# Fitting a minibinder to the strands of a Flavobacteriaceae lipoprotein

A proline, flanked by two isoleucines, sits within a strand of the target, a lipoprotein from Flavobacteriaceae. Proline is unusual in this setting, since its rigid, nonpolar ring takes the place of a backbone hydrogen-bond donor.

Target sequence: MKKVILILFLSLSISSCLDDDNPNYQFKLLTIDKAITPESFTYGKVDTITVHYTLPNSCHEYNDLYYKQQDTVRIVAIRAKENLGITCNQSTIKKQHSIPIRVSQKKTYLFKFWKGKDKDGKDTYEEVKVPVIVKDK

Starting design, a helical minibinder of 70 residues: QEISKKILDIFYDFKRSIFMEELTPLEVAKYALKNIEDNENIKEYAKKKGMSLEEFRELMEKIYEYFKSQ

Predicted structure:
Amino acid sequence: MKKVILILFLSLSISSCLDDDNPNYQFKLLTIDKAITPESFTYGKVDTITVHYTLPNSCHEYNDLYYKQQDTVRIVAIRAKENLGITCNQSTIKKQHSIPIRVSQKKTYLFKFWKGKDKDGKDTYEEVKVPVIVKDK
Amino acid sequence: QEISKKILDIFYDFKRSIFMEELTPLEVAKYALKNIEDNENIKEYAKKKGMSLEEFRELMEKIYEYFKSQ
Repeated sequence: MKKVILILFLSLSISSCLDDDNPNYQFKLLTIDKAITPESFTYGKVDTITVHYTLPNSCHEYNDLYYKQQDTVRIVAIRAKENLGITCNQSTIKKQHSIPIRVSQKKTYLFKFWKGKDKDGKDTYEEVKVPVIVKDK
Repeated sequence: QEISKKILDIFYDFKRSIFMEELTPLEVAKYALKNIEDNENIKEYAKKKGMSLEEFRELMEKIYEYFKSQ
């Protein structure tokens, strides 16, 4: 009876190799408008940070997170999918995304929320530190 | 306790899609069960995979029980 889990998602895996692939989209990193973090994490617990971002027009939709771990640093951006094959409504849409984090280090987390590139093409960030409380029990 | 490979494959795809830190499978299932009604990311994942929220909850419950028994 669990046919719904099986679903038919395998039936399409090969057809994407044909020339019926639609090249009328691209991926685009979106900046983080703001982030909400707790004052601190507790080691060994799961906590949540929330990022706010903006879809620039109706042709964009959330695809996934850009989330890179480098030691104590976490680099965060939104990757959107942009439909190139339609006319876009120029309405912006504000969105948010909640990121569950297992606190797996005892050192302070440094989050770098991407703010785009400067005039020299260098990435810029809003940096937020979240200290970690280690409980004895 | 026994769990199908297909259920595990869906679960690990879900884990990779939503959870960016190294949560344990038990932590992922527990988080999903707690937040399924209020978390847009989880609801969007279930919808994208053609699952009702009830079906997704049942899958997460099977995952939870499997890993809790380990």

Every structure and every effect on binding described here comes from calculation rather than measurement. Each step makes one or more replacements in the binder, starting from the running best, and is judged against that design.

## The binder's helices and connecting loops

The first step combines p.Lys6Arg in helix 1 with p.Glu58Lys in helix 4, and computed binding is essentially unchanged. One replacement conserves a positive charge and the other reverses a negative one. Neither the starting design nor this variant can be placed reliably on the target, so there are no contacts to compare.

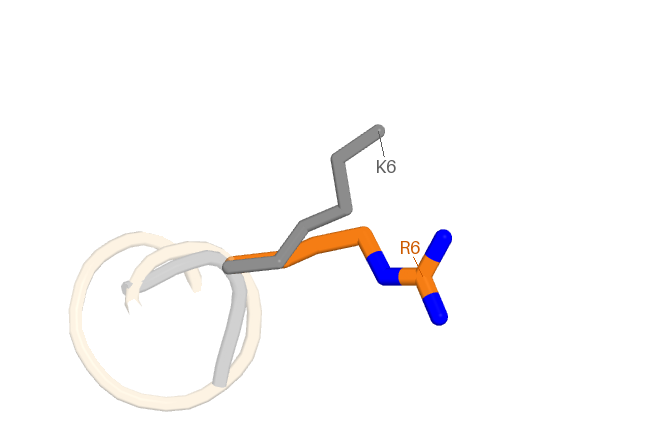
The site of p.Lys6Arg, with the earlier binder superposed on the new pose, the old side chain gray and the new one orange; target residues, blue elsewhere, are too distant to appear. The close-ups each come from a single predicted structure, whose polar contacts are dashed; the text goes by what most predictions agree on, which may be fewer bonds.

Pairing p.Glu58Gln with p.Leu59Arg also leaves the modelled interaction about as it was. Helix 4 loses an acid and trades a hydrophobic side chain for a basic one, but the binder's position remains uncertain.

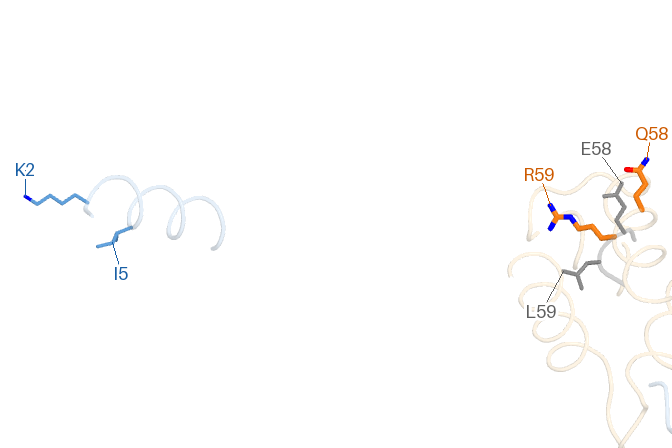
Replacements p.Glu58Gln and p.Leu59Arg, with target Lys2 and Ile5.

The set p.Ile10Glu, p.Phe19Ala, p.Glu22Asp and p.Glu27Gly is computed to be neutral. It adds a charge to helix 1 and trims side chains in the following loop and helix 2, without producing a defined complex.

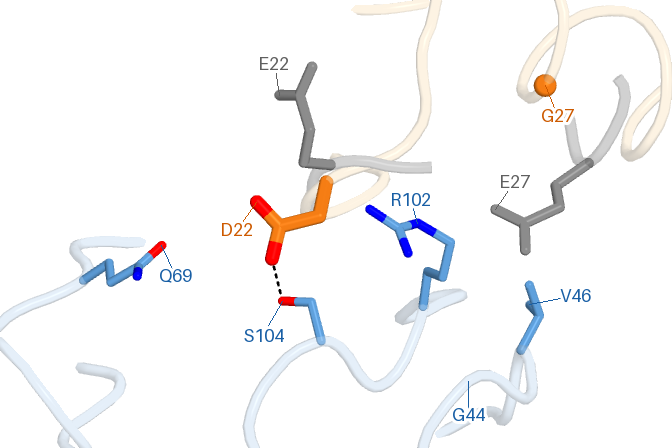
Replacements p.Glu22Asp and p.Glu27Gly, with target Val46, Gln69, Arg102 and Ser104.

With p.Met20Lys and p.Gly50Gln, computed binding again holds level. One loop gains a positive charge and another gives up a flexible glycine, yet no dependable binding mode emerges.

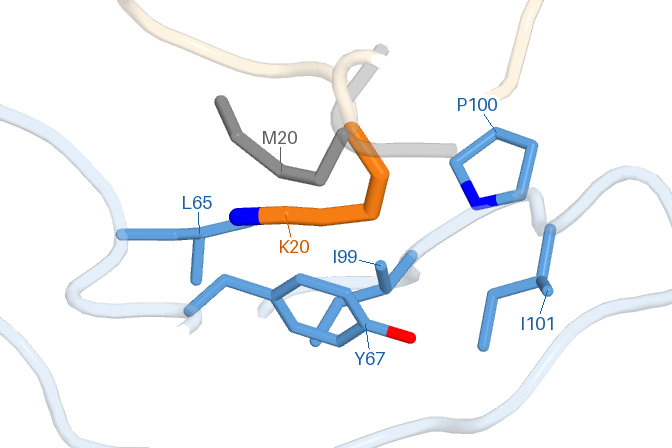
Replacement p.Met20Lys, with target Leu65, Tyr67, Ile99, Pro100 and Ile101.

On its own, p.Ile10Val makes no appreciable difference to the modelled interaction. This helix 1 side chain becomes one carbon smaller, and the docking stays unresolved.

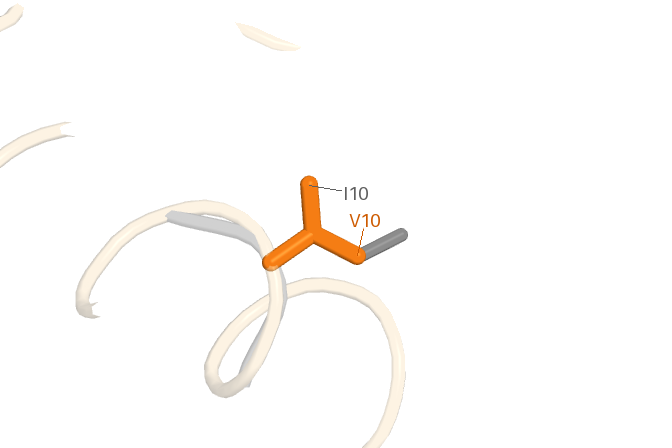
Replacement p.Ile10Val, with the earlier binder superposed on the new pose and no target residue in range.

A much larger residue at the same position, p.Ile10Trp, is likewise computed to be neutral. Acidic, smaller and aromatic side chains here have all left the placement uncertain, and the starting design remains the running best.

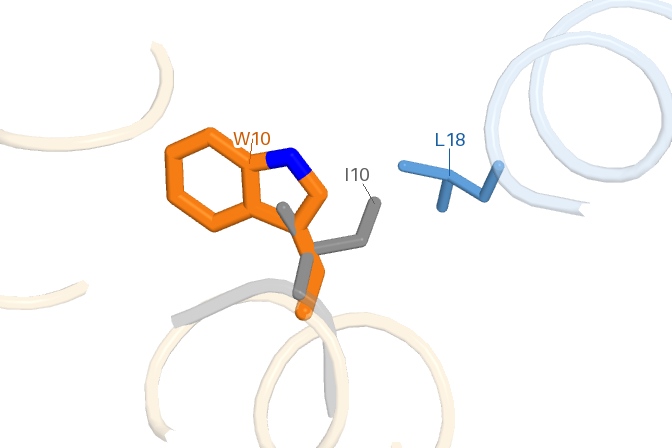
Replacement p.Ile10Trp and target Leu18, with the earlier binder superposed on the new pose.

## Helix 2 and the surface around target Pro100

The next step introduces p.Tyr31Trp in helix 2, and computed binding goes up. Whereas the tyrosine design has no reliable placement, Trp31 rests against target Pro100 and forms a hydrogen bond with target Thr48. Aromatic faces pair well with proline rings, and the broader indole plausibly supplies enough surface to settle the binder. This variant becomes the running best.

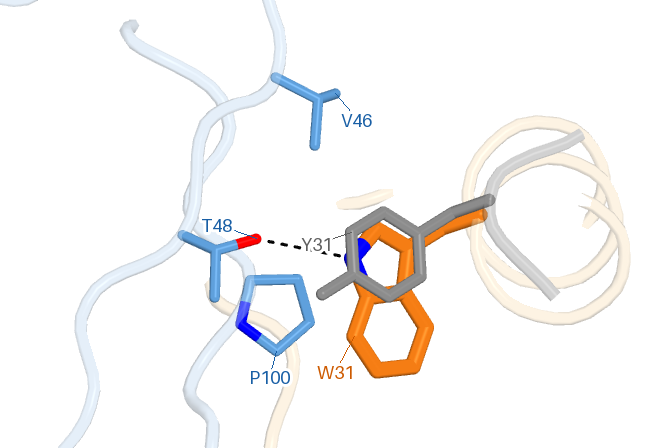
Replacement p.Tyr31Trp, with target Val46, Thr48 and Pro100.

One helical turn away, p.Glu27Tyr makes the modelled interaction much weaker. Binder Glu27 lies against target Val46 and Arg102 and forms a salt bridge with the arginine. With tyrosine, the complex is no longer well defined. A bulky neutral ring cannot reproduce that charge pair, which probably contributes to the loss, and Glu27 is retained.

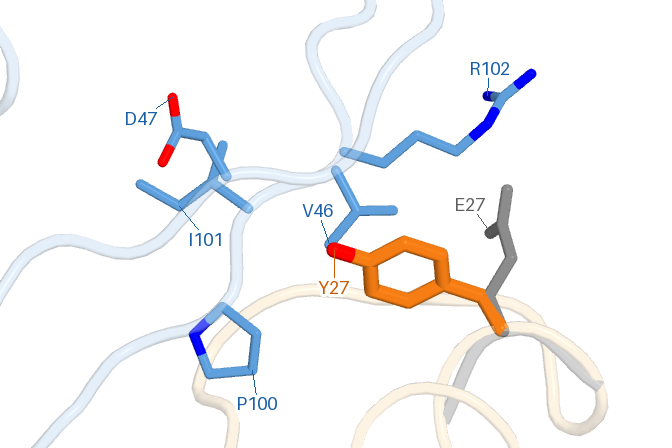
Replacement p.Glu27Tyr superposed on the earlier pose, with target Val46, Asp47, Pro100 and Arg102.

In the loop preceding helix 2, p.Glu22Pro and p.Leu23Gln together are computed to be strongly unfavorable. Binder Glu22 only grazes target Gln69 and Arg102, while Leu23 nestles against target Val46, Pro100 and Arg102. The variant loses its reliable placement and is discarded. Glutamine may be too polar for the leucine's surroundings, or proline may distort the loop; the step cannot separate these explanations.

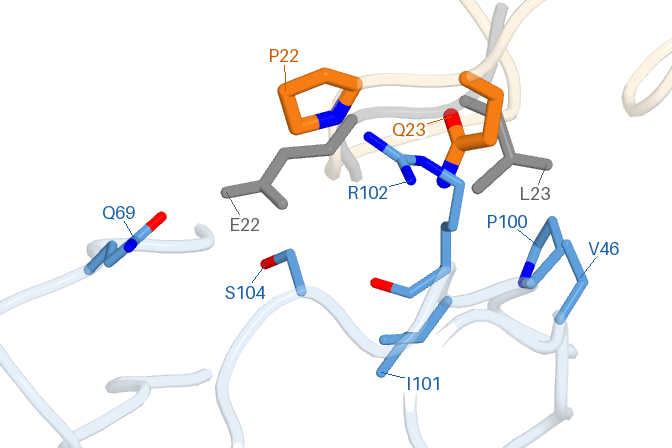
Replacements p.Glu22Pro and p.Leu23Gln, with target Val46, Gln69, Pro100 and Arg102.

## Helix 3 and the strand at target His97

When p.Glu22Asp accompanies p.Asn41Gln, computed binding goes up sharply. Binder Asp22 remains peripheral, brushing target Arg102 and Ser104. In helix 3, Asn41 touches target His97 and hydrogen-bonds to the backbone of target Gln96 and Ser98. The longer Gln41 keeps the Ser98 backbone bond, bonds to His97 in place of Gln96, and lies against both partners.

Elsewhere, binder Phe19 gains contact with target Ile99, and binder Ser17 loses a backbone hydrogen bond to target Tyr62. The glutamine's extra reach is a plausible source of the gain, although neither replacement is tested alone. Both are carried forward.

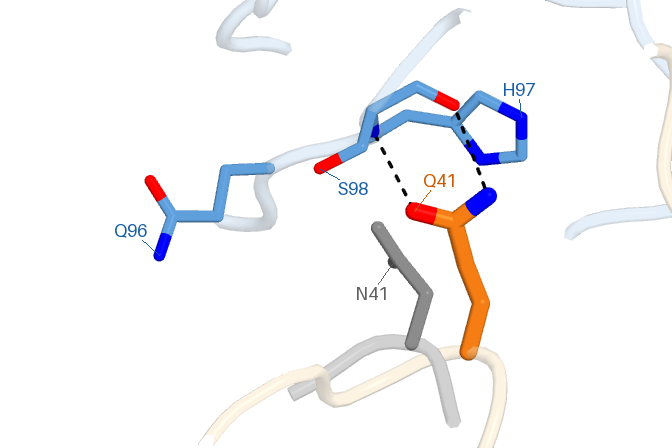
Replacement p.Asn41Gln, with target Gln96, His97 and Ser98.

Under p.Met20Ala, p.Leu23Asp, p.Trp31Tyr and p.Gln41Asn, the modelled interaction gets far weaker. Binder Met20, Leu23 and Trp31 all touch target Pro100 in the running best, and Gln41 engages target His97 and Ser98. The variant cannot be docked with confidence and is dropped. Thinning the nonpolar cover of the proline while adding a charge is a likely cause, but no single replacement can be blamed.

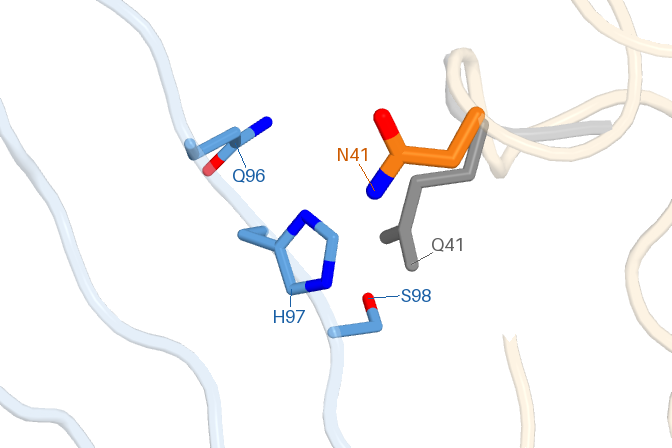
Replacement p.Gln41Asn superposed on the earlier pose, with target Gln96, His97 and Ser98.

## The loop facing target Tyr67 and Arg102

Rewriting the loop with p.Phe19Met, p.Met20Ile, p.Glu21Lys and p.Asp22Glu sends computed binding steeply down. Binder Phe19 sits against target Leu65, Tyr67 and Ile99. Binder Glu21 hydrogen-bonds to target Tyr67, forms a salt bridge with target Arg74, and pairs its backbone with that of target Pro100 and Arg102. Neither Met19 nor Lys21 keeps a persistent contact.

Binder Ile20 meets target Tyr67 and Ile99 instead of Pro100, and the Glu22 backbone bonds to target Arg102. These and other new contacts, including a salt bridge from binder Lys48 to target Glu61, do not compensate. Charge reversal beside Arg74 and loss of the aromatic ring may both matter, and the running best stands.

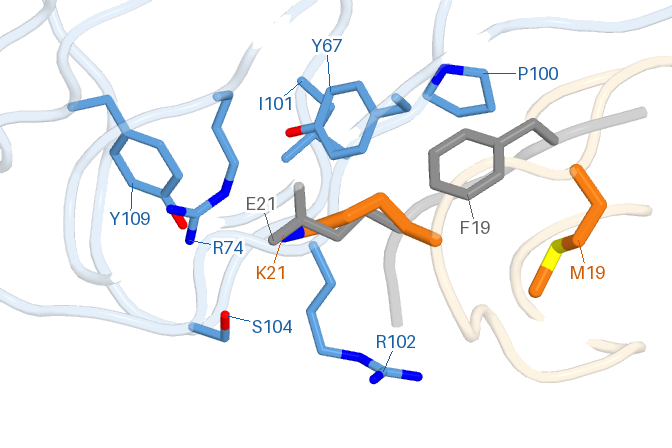
Replacements p.Phe19Met and p.Glu21Lys, with target Tyr67, Arg74, Pro100 and Arg102.

The single replacement p.Asp22Trp is computed to be highly unfavorable. Tryptophan leans on target Arg102, which aspartate scarcely reaches, but the binder shifts. Its Phe19 leaves target Ile99, and its Glu21 no longer lies against target Gln69 and Arg74. Bulk at this peripheral position appears to disturb the neighboring contacts, so Asp22 stays.

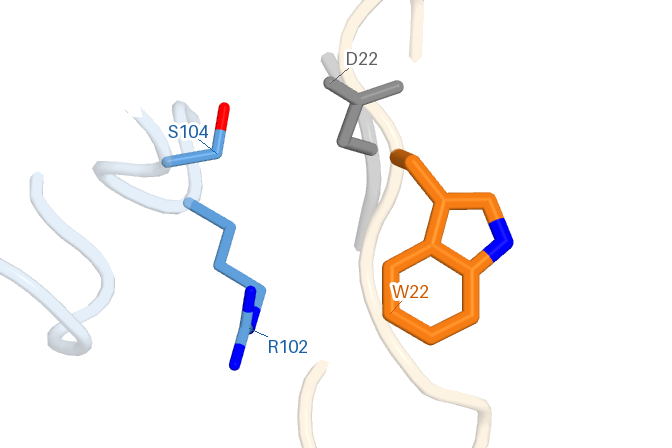
Replacement p.Asp22Trp, with target Arg102 and Ser104.

With p.Met20Ser, the modelled interaction gets stronger. Serine touches target Pro100, as methionine does, while binder Trp31 gains contact with target Ser98 and binder Glu21 loses its packing against target Arg74. A long hydrophobic side chain thus seems unnecessary here, and a small polar one may let the loop and helix 2 settle more comfortably. Ser20 joins the running best.

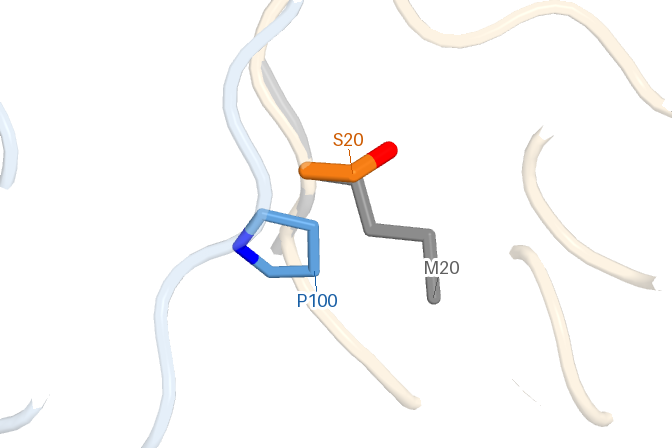
Replacement p.Met20Ser, with target Pro100.

## The end of helix 1 and the adjoining loop

A step combining p.Ser17Thr, p.Ile18Gln, p.Glu21Pro and p.Glu27Asp is computed to be favorable. The binder moves, and positions 17 and 18, which lack lasting contacts beforehand, join the interface. Thr17 touches target Asp64, and its backbone hydrogen-bonds to target Tyr62 and the backbone of target Leu65. Gln18 rests on Tyr62 and bonds through its backbone to target His97.

Binder Pro21 gives up the glutamate's hydrogen bonds and salt bridge, keeping only contact with target Tyr67, while Asp27 preserves the bridge to target Arg102 but leaves target Val46. Binder Phe19 moves from target Leu65, Tyr67 and Ile99 onto Pro100, and Ser20 now touches Tyr67 and bonds to the Pro100 backbone. The new hydrogen bonds and a stiffer loop may outweigh the losses, though the credit belongs to the set. All four replacements are kept.

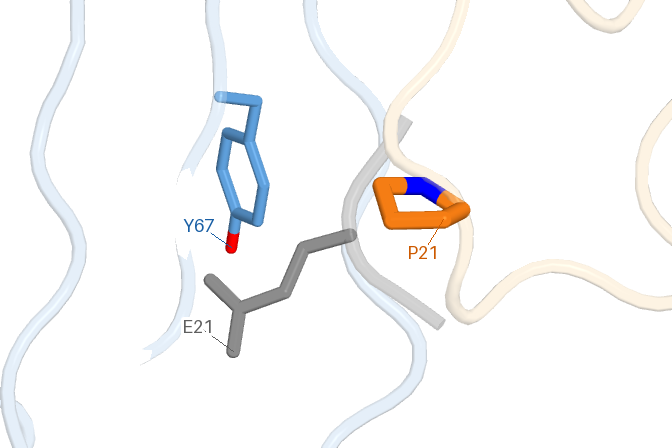
Replacement p.Glu21Pro and target Tyr67, with the earlier binder superposed on the new pose.

After p.Gln18Asp, computed binding stays about the same. The shorter side chain lies against target His97 instead of Tyr62, and its backbone still bonds to His97. The running best keeps Gln18.

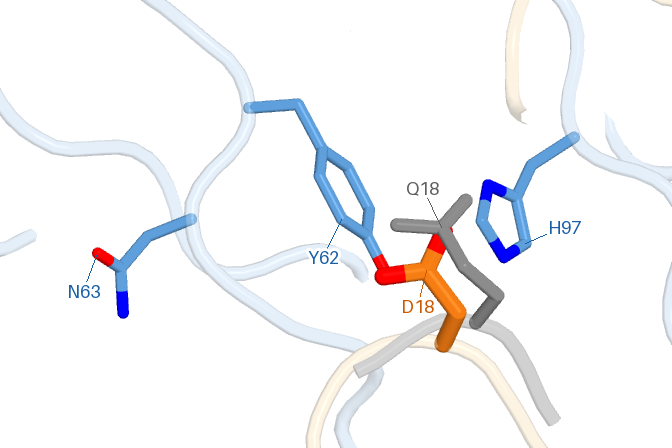
Replacement p.Gln18Asp, with target Tyr62, Asn63 and His97.

The related p.Gln18Glu also leaves the modelled interaction level and is not adopted. Glutamate touches both target Tyr62 and His97 and retains the same backbone bond. That shared bond may explain why the amide and the two acids are interchangeable here.

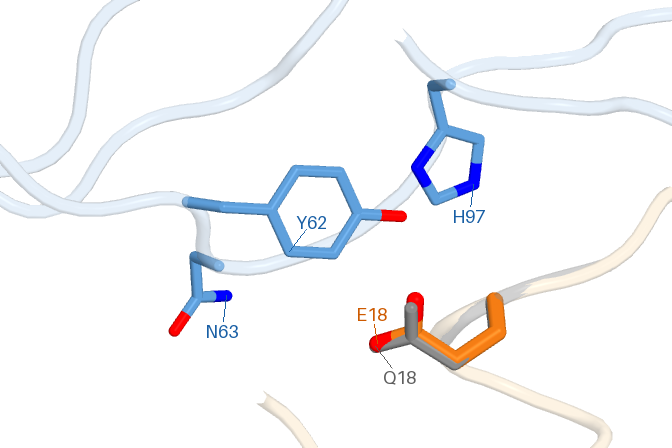
Replacement p.Gln18Glu, with target Tyr62, Asn63 and His97.

In the adjoining loop, p.Phe19Leu is computed to be neutral. Leucine takes over the contact with target Pro100, and a shift brings binder Leu23 and Asp27 against target Val46 without net benefit. An aliphatic side chain seems sufficient in this arrangement, but Phe19 remains in the running best.

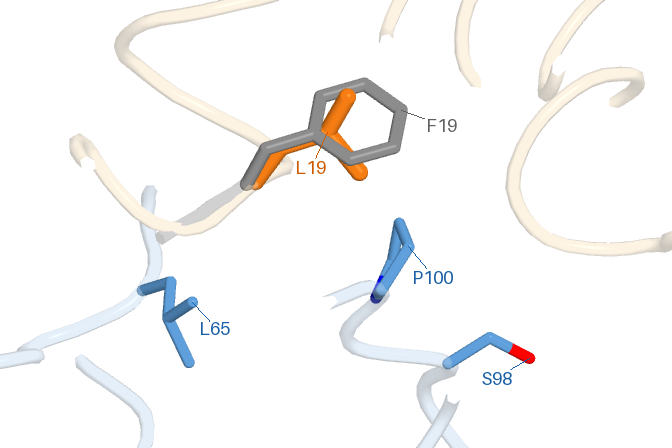
Replacement p.Phe19Leu and target Leu65, Ser98 and Pro100, with the earlier binder superposed on the new pose.

## The interface as a whole

The best design overall carries p.Ser17Thr, p.Ile18Gln, p.Met20Ser, p.Glu21Pro, p.Glu22Asp, p.Glu27Asp, p.Tyr31Trp and p.Asn41Gln. Its computed binding is far stronger than that of the starting design, and its interface is predicted with confidence.

Final sequence: QEISKKILDIFYDFKRTQFSPDLTPLDVAKWALKNIEDNEQIKEYAKKKGMSLEEFRELMEKIYEYFKSQ

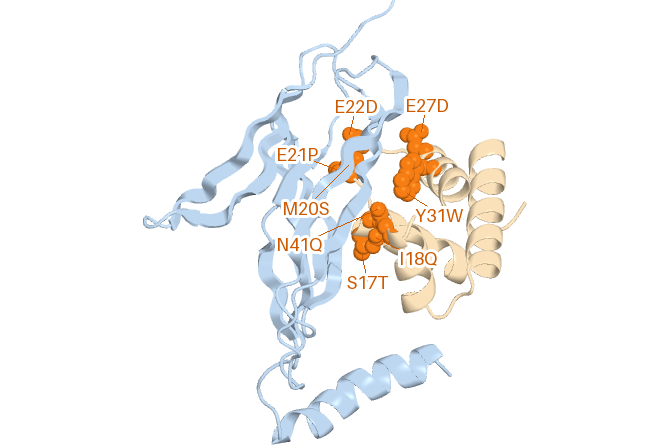
The final complex, with the target pale blue, the binder pale orange and side chains that differ from the start as orange spheres.

The predictions favor a binder that surrounds target Pro100 with nonpolar side chains: tryptophan at position 31, leucine at 23, and phenylalanine or leucine at 19. Polar contacts extend along the same strand. An acid at binder position 27 pairs with target Arg102, and glutamine at 41 bonds to target His97 and Ser98. Binder Asn39 adds a hydrogen bond to Ser98, and binder Glu44 a salt bridge to target Lys95.

Toward the neighboring strand, the models favor threonine at binder position 17 and glutamine or an acid at 18, both bonding through their backbones. A small serine suits position 20, and proline at 21 fits against target Tyr67 in the company of the replacements made with it. The predictions argue against bulky aromatics at 22 or 27. Less certainly, because the evidence comes from combined replacements, they also disfavor polar residues at 23, lysine at 21 and proline at 22.